# Fitting a minibinder to a helical face of a DsrE family protein

An exposed patch of oily side chains, bordered by charged ones, poses a double problem. A binder has to cover the oily part closely enough to exclude water, while leaving the polar groups at its rim with suitable partners. The target here, a bacterial DsrE family protein, offered such a site, with phenylalanine, leucine and methionine lying near aspartate, glutamate and glutamine.

Target sequence: MDETKKYLYLVTHGVESPERSASPFFLATTAALMDHESTMVFTATASGLLKKGVAETIRMKTGGDGATLDFFINQAREAGVRFYVCAPSLDLVGCTVEDLIEIDGVVGGTALNEMAGEADVVISF

Starting binder, 64 residues: QEFPGSSPAEIAEEARRLLRESKMPKEFADIFVEVFEYQLRRGASLETMQRLARIALPFIEAFN

A model of the two together, with the target as the first chain:
């Protein structure tokens, strides 16, 4: 009997590494489609990916004209992936929660450590 | 494109074909196929398989 697991995806790269941005959303999406609890936490510069208007400008080079990052974000959200942003990440990129697309919350270091400690699988990007 | 099957098995078969014929990176396509097979194996409902298809189809189209 398969059991529900808690997947935690740590995203550490932002707009400065656009070629790395889609994979965490894709993997988080598929974990959610397997009916696992799928959570993404955006740390370091990664919160910049969630700033309104940004994901639409990041084109994936994995086929034809490619999709933009906002497609991957929307599919993850539709699959039930939850998005959290680390407060220090917001400070680092110079934005506030109001500058971001809809997210599930902001976490500090204590909360992130607790999330990681409760997770069955932690994958860092 | 809509998946025409009316059973979980038919939906999984059509999804497998479309994912493997797509221009999606093979790693992504293979992972998606495994998700359909995983859910089929555990006896997922028709509604669950239709939800999987609804999420998978836009990925297939995005890479064409």
């Amino acid at each position: 009997m398969d059991e529900t697991k808690k997947y935690l995806y740590l995203v550490t790269h932002g707009v400065e590494s656009p070629e790395r941005s889609a994979s965490p959303f894709f993997l988080a999406t598929t974990a959610a489609l397997m009916d696992h609890e799928s959570t993404m936490v955006f740390t370091a510069t990664a919160s910049g990916l969630l700033k309104k208007g940004v994901a639409e400008t990041i084109r994936m080079k994995t086929g034809g004209d490619g999709a933009t990052l906002d497609f991957f974000i929307n599919q993850a959200r539709e699959a039930g992936v939850r998005f959290y942003v680390c407060a220090p990440s917001l400070d680092l990129v110079g934005c506030t929660v109001e500058d971001l697309i809809e997210i599930d919350g902001v976490v500090g270091g204590t909360a992130l450590n607790e999330m990681a400690g409760e997770a069955d699988v932690v994958i860092s990007f | 494109q809509e998946f025409p099957g009316s059973s979980p098995a038919e939906i999984a078969e059509e999804a497998r074909r479309l994912l493997r014929e797509s221009k999606m990176p093979k790693e992504f396509a293979d992972i998606f196929v495994e998700v359909f097979e995983y859910q089929l194996r555990r006896g997922a409902s028709l509604e669950t398989m239709q939800r999987l298809a609804r999420i998978a189809l836009p990925f297939i189209e995005a890479f064409n």

Every effect described here was computed from predicted structures, and neither structures nor outcomes were measured.

The starting binder met the target with its second and third helices. Each mutant carried one edit and was compared with the incumbent, the best design up to that point.

## Phe63→Tyr

The binder's Phe63, at the end of helix 3, rested against the target's Thr62 and Phe72. Adding a hydroxyl to its ring was predicted to be harmless, though no improvement, and the starting design remained the incumbent. Tyrosine kept the contact with Phe72 but not with Thr62, suggesting that the aromatic partner mattered more.

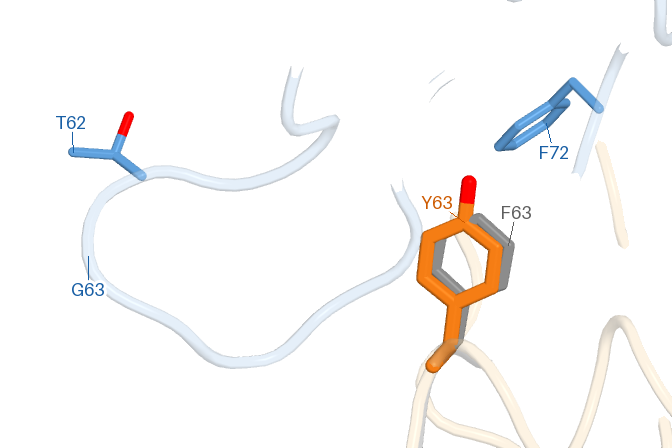
Phe63→Tyr near target Thr62, Gly63 and Phe72, with the old side chain gray, the new one orange and target residues blue, as in all the close-ups. Dashes in these pictures mark polar contacts in a single prediction; the discussion ignores those that don't recur across predictions.

## Phe63→Arg

The same ring, lying on target Thr62 and Phe72, was next exchanged for a flexible, charged chain. This was predicted to diminish binding, and the edit was dropped. Arginine found no lasting partner. Elsewhere, binder Val35 lost target Thr30 and Met34, and binder Phe59 lost target Phe26. A ring at position 63 probably helped seat the wider interface.

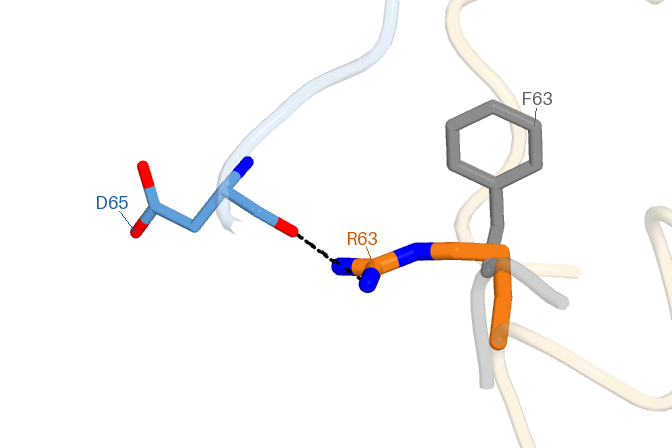
Phe63→Arg near target Asp65, with the old binder superimposed on the new pose.

## Tyr38→Phe

In helix 2, the binder's Tyr38 leaned on the target's Met34. Removing its hydroxyl left predicted binding about the same, so tyrosine stayed. Phenylalanine made the same contact, which implied that the ring was enough to cover the nonpolar methionine.

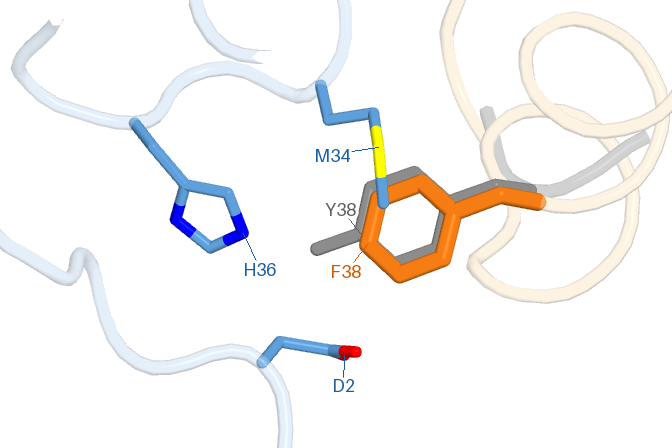
Tyr38→Phe beside target Asp2, Met34 and His36.

## Arg41→Ala

The binder's Arg41, also in helix 2, had no steady contact with the target. Cutting it back to alanine was predicted to be harmless, and the incumbent stood. Alanine made no steady contact either, so there was apparently little to lose or gain.

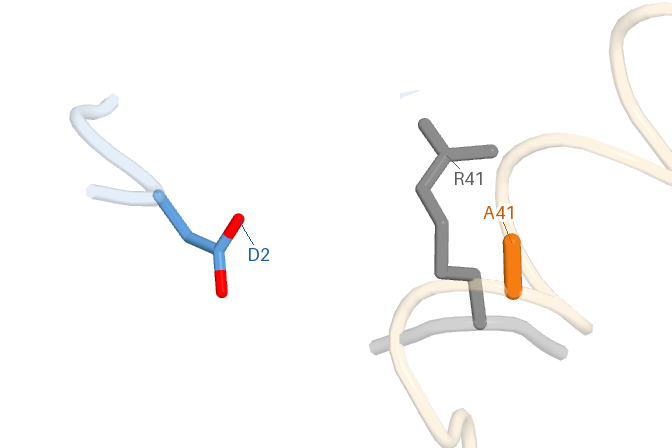
Arg41→Ala, drawn with target Asp2.

## Phe59→Trp

From helix 3, the binder's Phe59 nestled among the target's Phe26, Phe71, Phe72 and Gln75. The larger tryptophan was predicted to be harmful and was not kept. It reached all four partners, but binder Val35 came away from target Thr30 and Met34, and the backbone hydrogen bond between binder Ile55 and target Gln75 disappeared. The extra bulk may have levered the binder out of position.

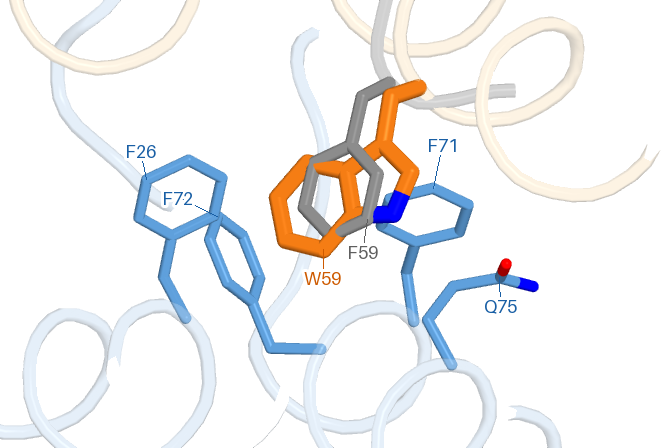
Phe59→Trp among target Phe26, Phe71, Phe72 and Gln75.

## Gln39→Leu

The binder's Gln39, in helix 2, formed hydrogen bonds to the backbone of target Leu33 and to target Asp35. Leucine in its place was predicted to diminish binding severely and was rejected. The mutant could not be placed on the target with confidence. Leucine is similar in size to glutamine, but its side chain cannot hydrogen-bond, so it likely left these polar groups without a partner.

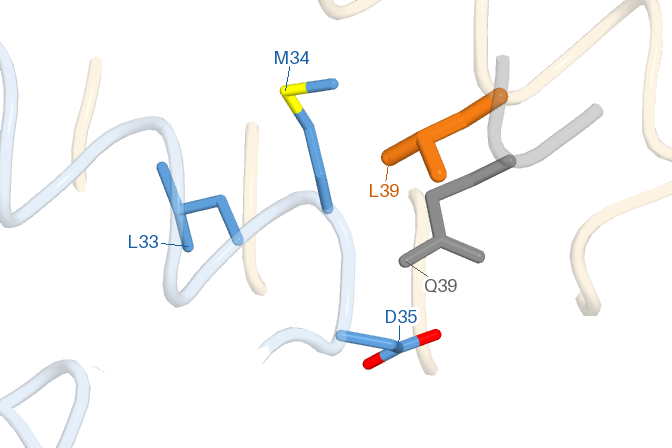
Gln39→Leu, shown with target Leu33, Met34 and Asp35.

## Phe59→Gln

This edit put a polar amide in place of the binder ring that touched target Phe26, Phe71, Phe72 and Gln75. The predicted harm was large, and the incumbent was unchanged. No reliable binding arrangement emerged, so new contacts could not be read. Together with the tryptophan mutant, the result suggested a pocket selective for both nonpolar character and size.

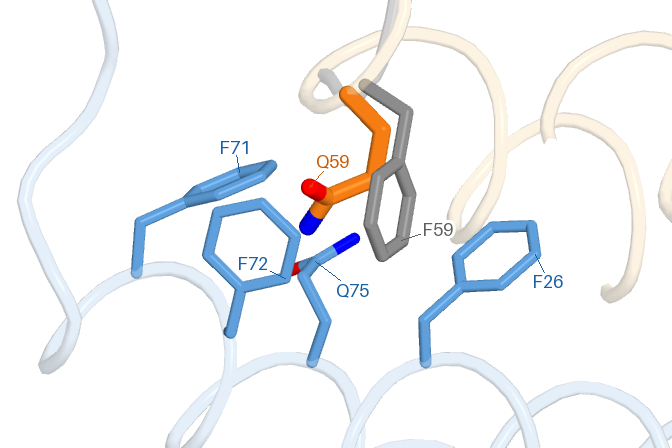
Phe59→Gln with target Phe26, Phe71, Phe72 and Gln75, the mutant overlaid on the earlier design's pose.

## Ile55→Phe

The binder's Ile55, in helix 3, lay against target Leu33, Glu78 and Ala79 and shared a backbone hydrogen bond with target Gln75. Phenylalanine was predicted to boost binding greatly, and this mutant became the incumbent.

The ring had the same partners, and the hydrogen bond survived. Binder Ile31 gained a contact with target Leu27, while binder Arg51 lost its hydrogen bond to the backbone of target Ala79 and binder Phe63 left target Thr62. Those changes alone did not explain so large a gain. Plausibly, the broad ring filled space that isoleucine had left open.

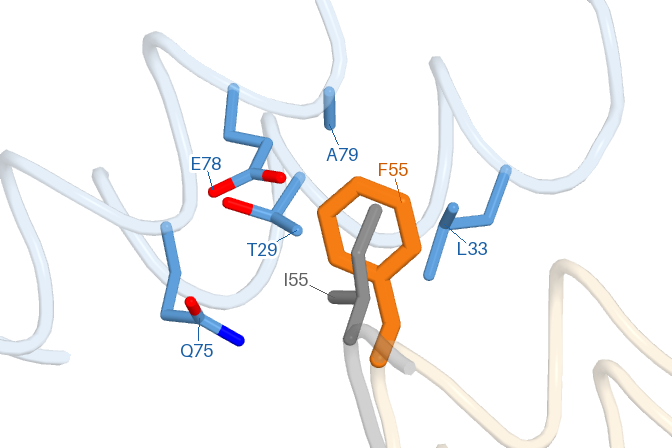
Ile55→Phe among target Thr29, Leu33, Gln75, Glu78 and Ala79.

## Phe32→Leu

In helix 2, the binder's Phe32 bridged the target's Phe26 and Leu33. A large loss of binding was predicted for leucine, so phenylalanine stayed. The smaller side chain held Phe26 but no longer reached Leu33, and a new contact between binder Phe55 and target Thr29 did not compensate. Being hydrophobic was apparently not enough at this position.

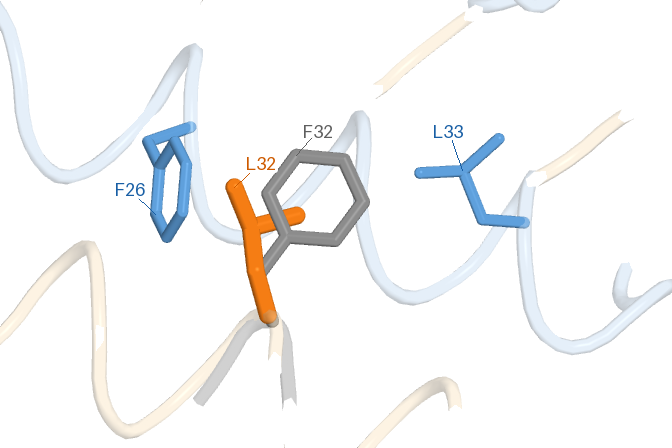
Phe32→Leu beside target Phe26 and Leu33.

## Lys23→Arg

The binder's Lys23 sat in a loop and only grazed the target's Gly63. Arginine was predicted to be harmless but brought no advantage, and it was not adopted. It brushed target Thr62 instead. Trading one positive side chain for another at the fringe of the site probably changed too little to matter.

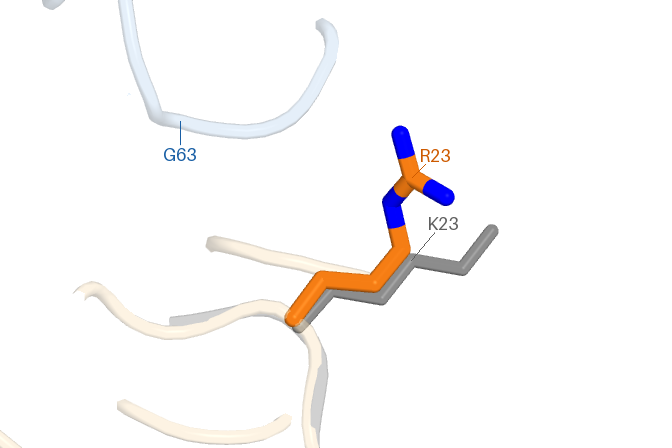
Lys23→Arg near target Gly63.

## Phe32→Tyr

Here a hydroxyl was added to the binder ring spanning target Phe26 and Leu33. The edit was predicted to be very harmful and was discarded. Like leucine, tyrosine kept Phe26 and lost Leu33, and binder Phe28 also lost a contact it had by then with target Ser23. The hydroxyl may have been hard to accommodate in nonpolar surroundings. Both substitutions pointed to a close fit that let phenylalanine touch both partners.

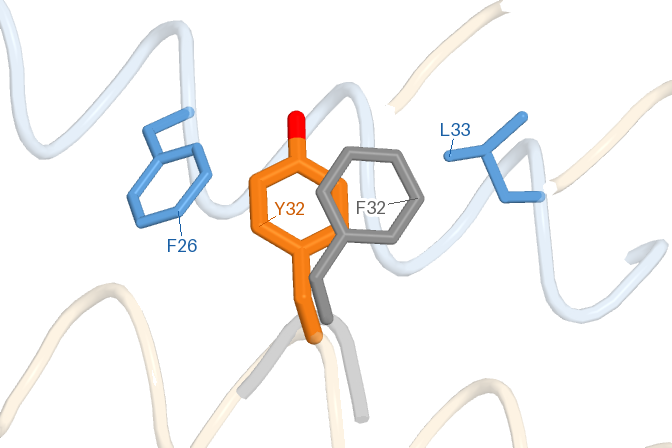
Phe32→Tyr beside target Phe26 and Leu33.

## Leu52→Val

The binder's Leu52, in helix 3, also pressed on the target's Leu33. Shortening it to valine had no clear effect on predicted binding, and leucine was retained. Valine only skimmed Leu33. That contact may have been dispensable because binder Phe32, Val35 and Phe55 were placed to cover the same residue.

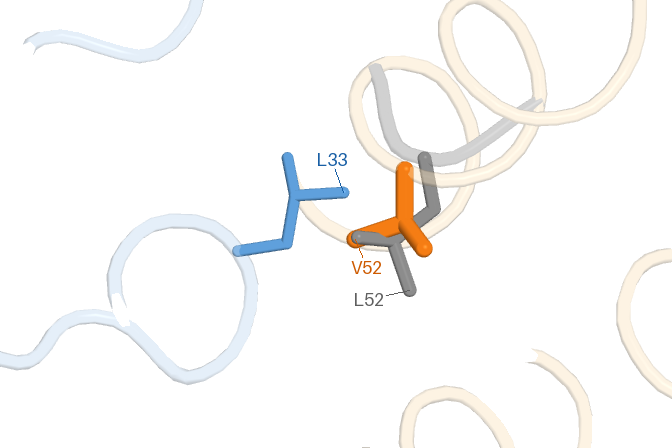
Leu52→Val next to target Leu33.

## Leu52→Met

The binder leucine resting on target Leu33 was then replaced with the longer, unbranched methionine. Binding was predicted to diminish, and the incumbent stood. Methionine made only slight contact with Leu33, but so had valine, so the contacts did not explain the difference. The more flexible chain may have been costlier to hold in place.

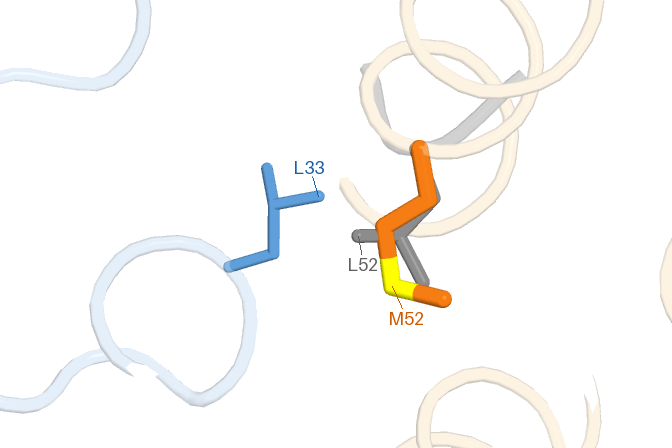
Leu52→Met next to target Leu33.

## Phe28→Trp

In the incumbent, the binder's Phe28 reached from helix 2 to target Ser23, Phe26 and Phe72. Enlarging it to tryptophan was predicted to be helpful, and the mutant, now carrying Trp28 and Phe55, took over as incumbent. The double ring kept all three partners and added target Ala22, while binder Phe59 picked up target Thr29. Unlike the pocket around position 59, this end of the patch seemed to have spare surface for a bigger ring to cover.

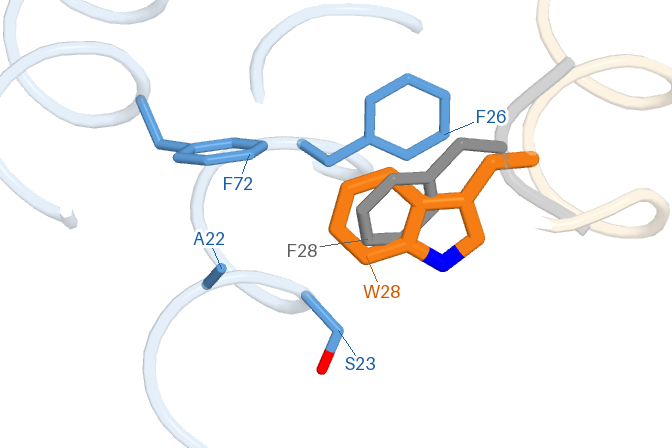
Phe28→Trp among target Ala22, Ser23, Phe26 and Phe72.

## Pro58→Arg

The binder's Pro58, within helix 3, touched only the target's Phe71. Arginine was predicted to boost binding, and it joined Trp28 and Phe55 in a new incumbent.

Arg58 still lay against Phe71 and added a hydrogen bond to target Gln75 and a salt bridge to target Glu78, although the backbone hydrogen bond between binder Phe55 and Gln75 was lost. Arginine likely suited this boundary because its hydrocarbon stem can cover a ring while its charged tip reaches polar groups. Removing a proline may also have made the helix more regular.

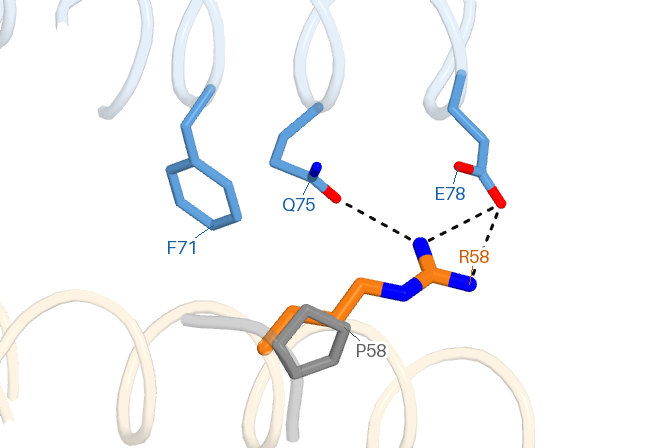
Pro58→Arg beside target Phe71, Gln75 and Glu78.

## Leu52→Val

Valine was tried again in the updated incumbent, where binder Leu52 still rested on target Leu33. The edit was predicted to be harmless, with no gain, and leucine stayed. As before, valine made only glancing contact with Leu33, supporting the idea that this position played a secondary part.

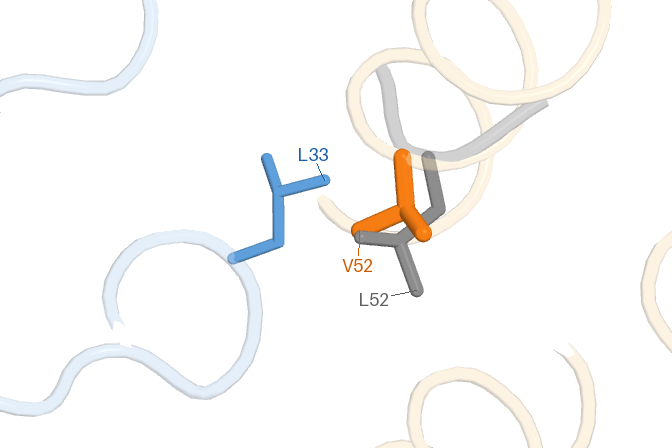
Leu52→Val with target Leu33, in the binder carrying Trp28, Phe55 and Arg58.

## Leu46→His

The binder's Leu46, early in helix 3, had no lasting partner on the target. With histidine, predicted binding was essentially unchanged, as was the incumbent. Histidine found no partner either, and the position was probably too distant for its polarity to matter to the interface.

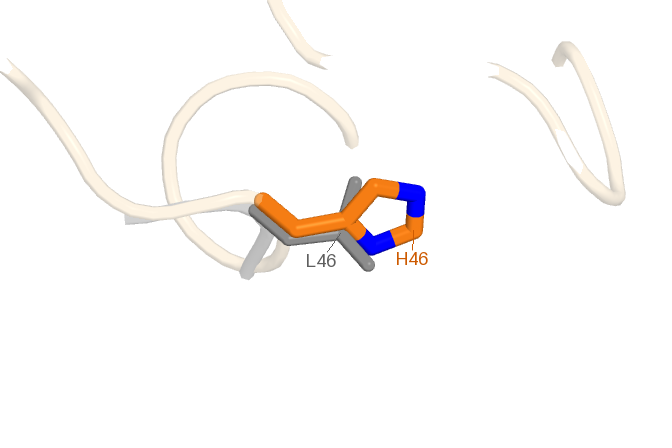
Leu46→His, with no target residue near enough to draw.

## Arg41→Glu

This edit reversed the charge of binder Arg41, which still made no steady target contact. It too was predicted to be harmless and was not carried forward. Glutamate did not engage the target. With positive, neutral and negative side chains faring alike, charge at this position appeared unimportant.

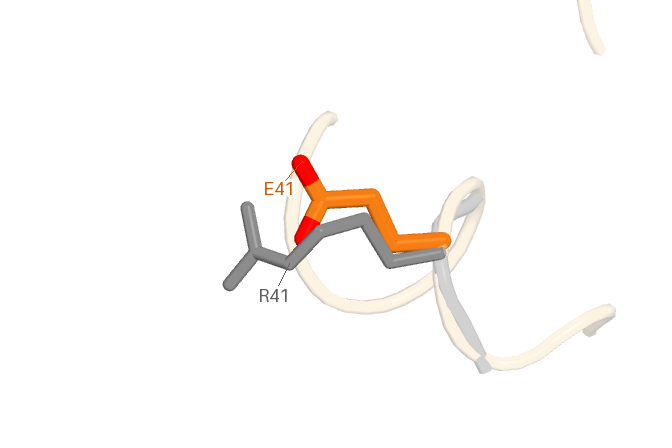
Arg41→Glu, with no target residue within drawing range.

## Val35→Pro

The binder's Val35, midway along helix 2, fitted against target Thr30, Leu33 and Met34. Proline was predicted to diminish binding sharply and was rejected. No trustworthy pose was found for the mutant. Proline lacks the backbone hydrogen that a helix uses for bonding, so it may have distorted the helix carrying Trp28, Phe32 and Gln39, besides disturbing valine's own contacts.

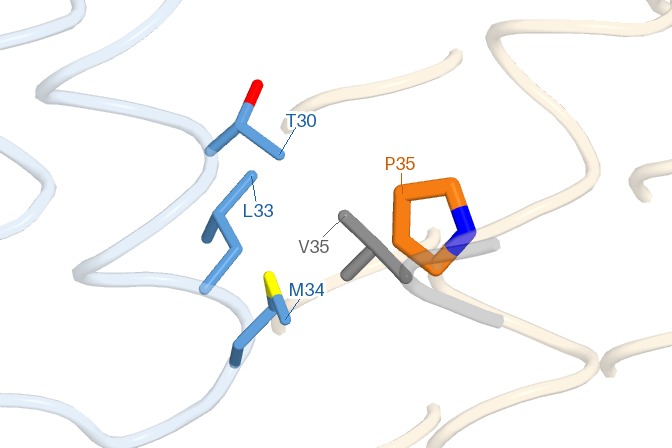
Val35→Pro, shown with target Thr30, Leu33 and Met34.

## What the target wants from a binder

The best design overall combined Phe28→Trp + Ile55→Phe + Pro58→Arg. It was predicted to bind far better than the starting design, and its interface was modelled with confidence.

Final binder: QEFPGSSPAEIAEEARRLLRESKMPKEWADIFVEVFEYQLRRGASLETMQRLARFALRFIEAFN

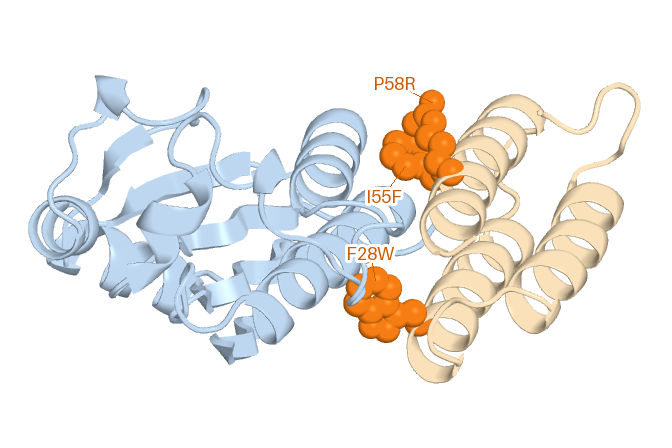
The final complex, with the target pale blue, the binder pale orange and the side chains that differ from the start shown as orange spheres.

The predictions favored an aromatic core with each ring sized to its place. Binder positions 32 and 59 did best with phenylalanine, the first spanning target Phe26 and Leu33 and the second sitting among target Phe26, Phe71 and Phe72. Extra bulk paid off at position 55, with phenylalanine over target Leu33, Glu78 and Ala79, and at position 28, with tryptophan extending to target Ala22. Either phenylalanine or tyrosine served at positions 38 and 63, against target Met34 and Phe72 respectively.

At the rim, the predictions favored matched polar partners: binder Gln39 for target Asp35 and the Leu33 backbone, and binder Arg58 for target Gln75 and Glu78. Binder Arg42 also formed a salt bridge with target Asp35, and binder Ile31 covered target Phe26, Leu27 and Thr30, but neither was tested. Binder positions 23, 41 and 46 were indifferent to the edits tried, and position 52 accepted leucine or valine.

The changes predicted to cost the most were altering the binder's Phe32, making position 59 polar, removing the hydrogen-bonding side chain at 39 and putting proline at 35, where valine supplied compact nonpolar packing within the helix. Tryptophan at 59, arginine at 63 and methionine at 52 were also disfavored, though less strongly.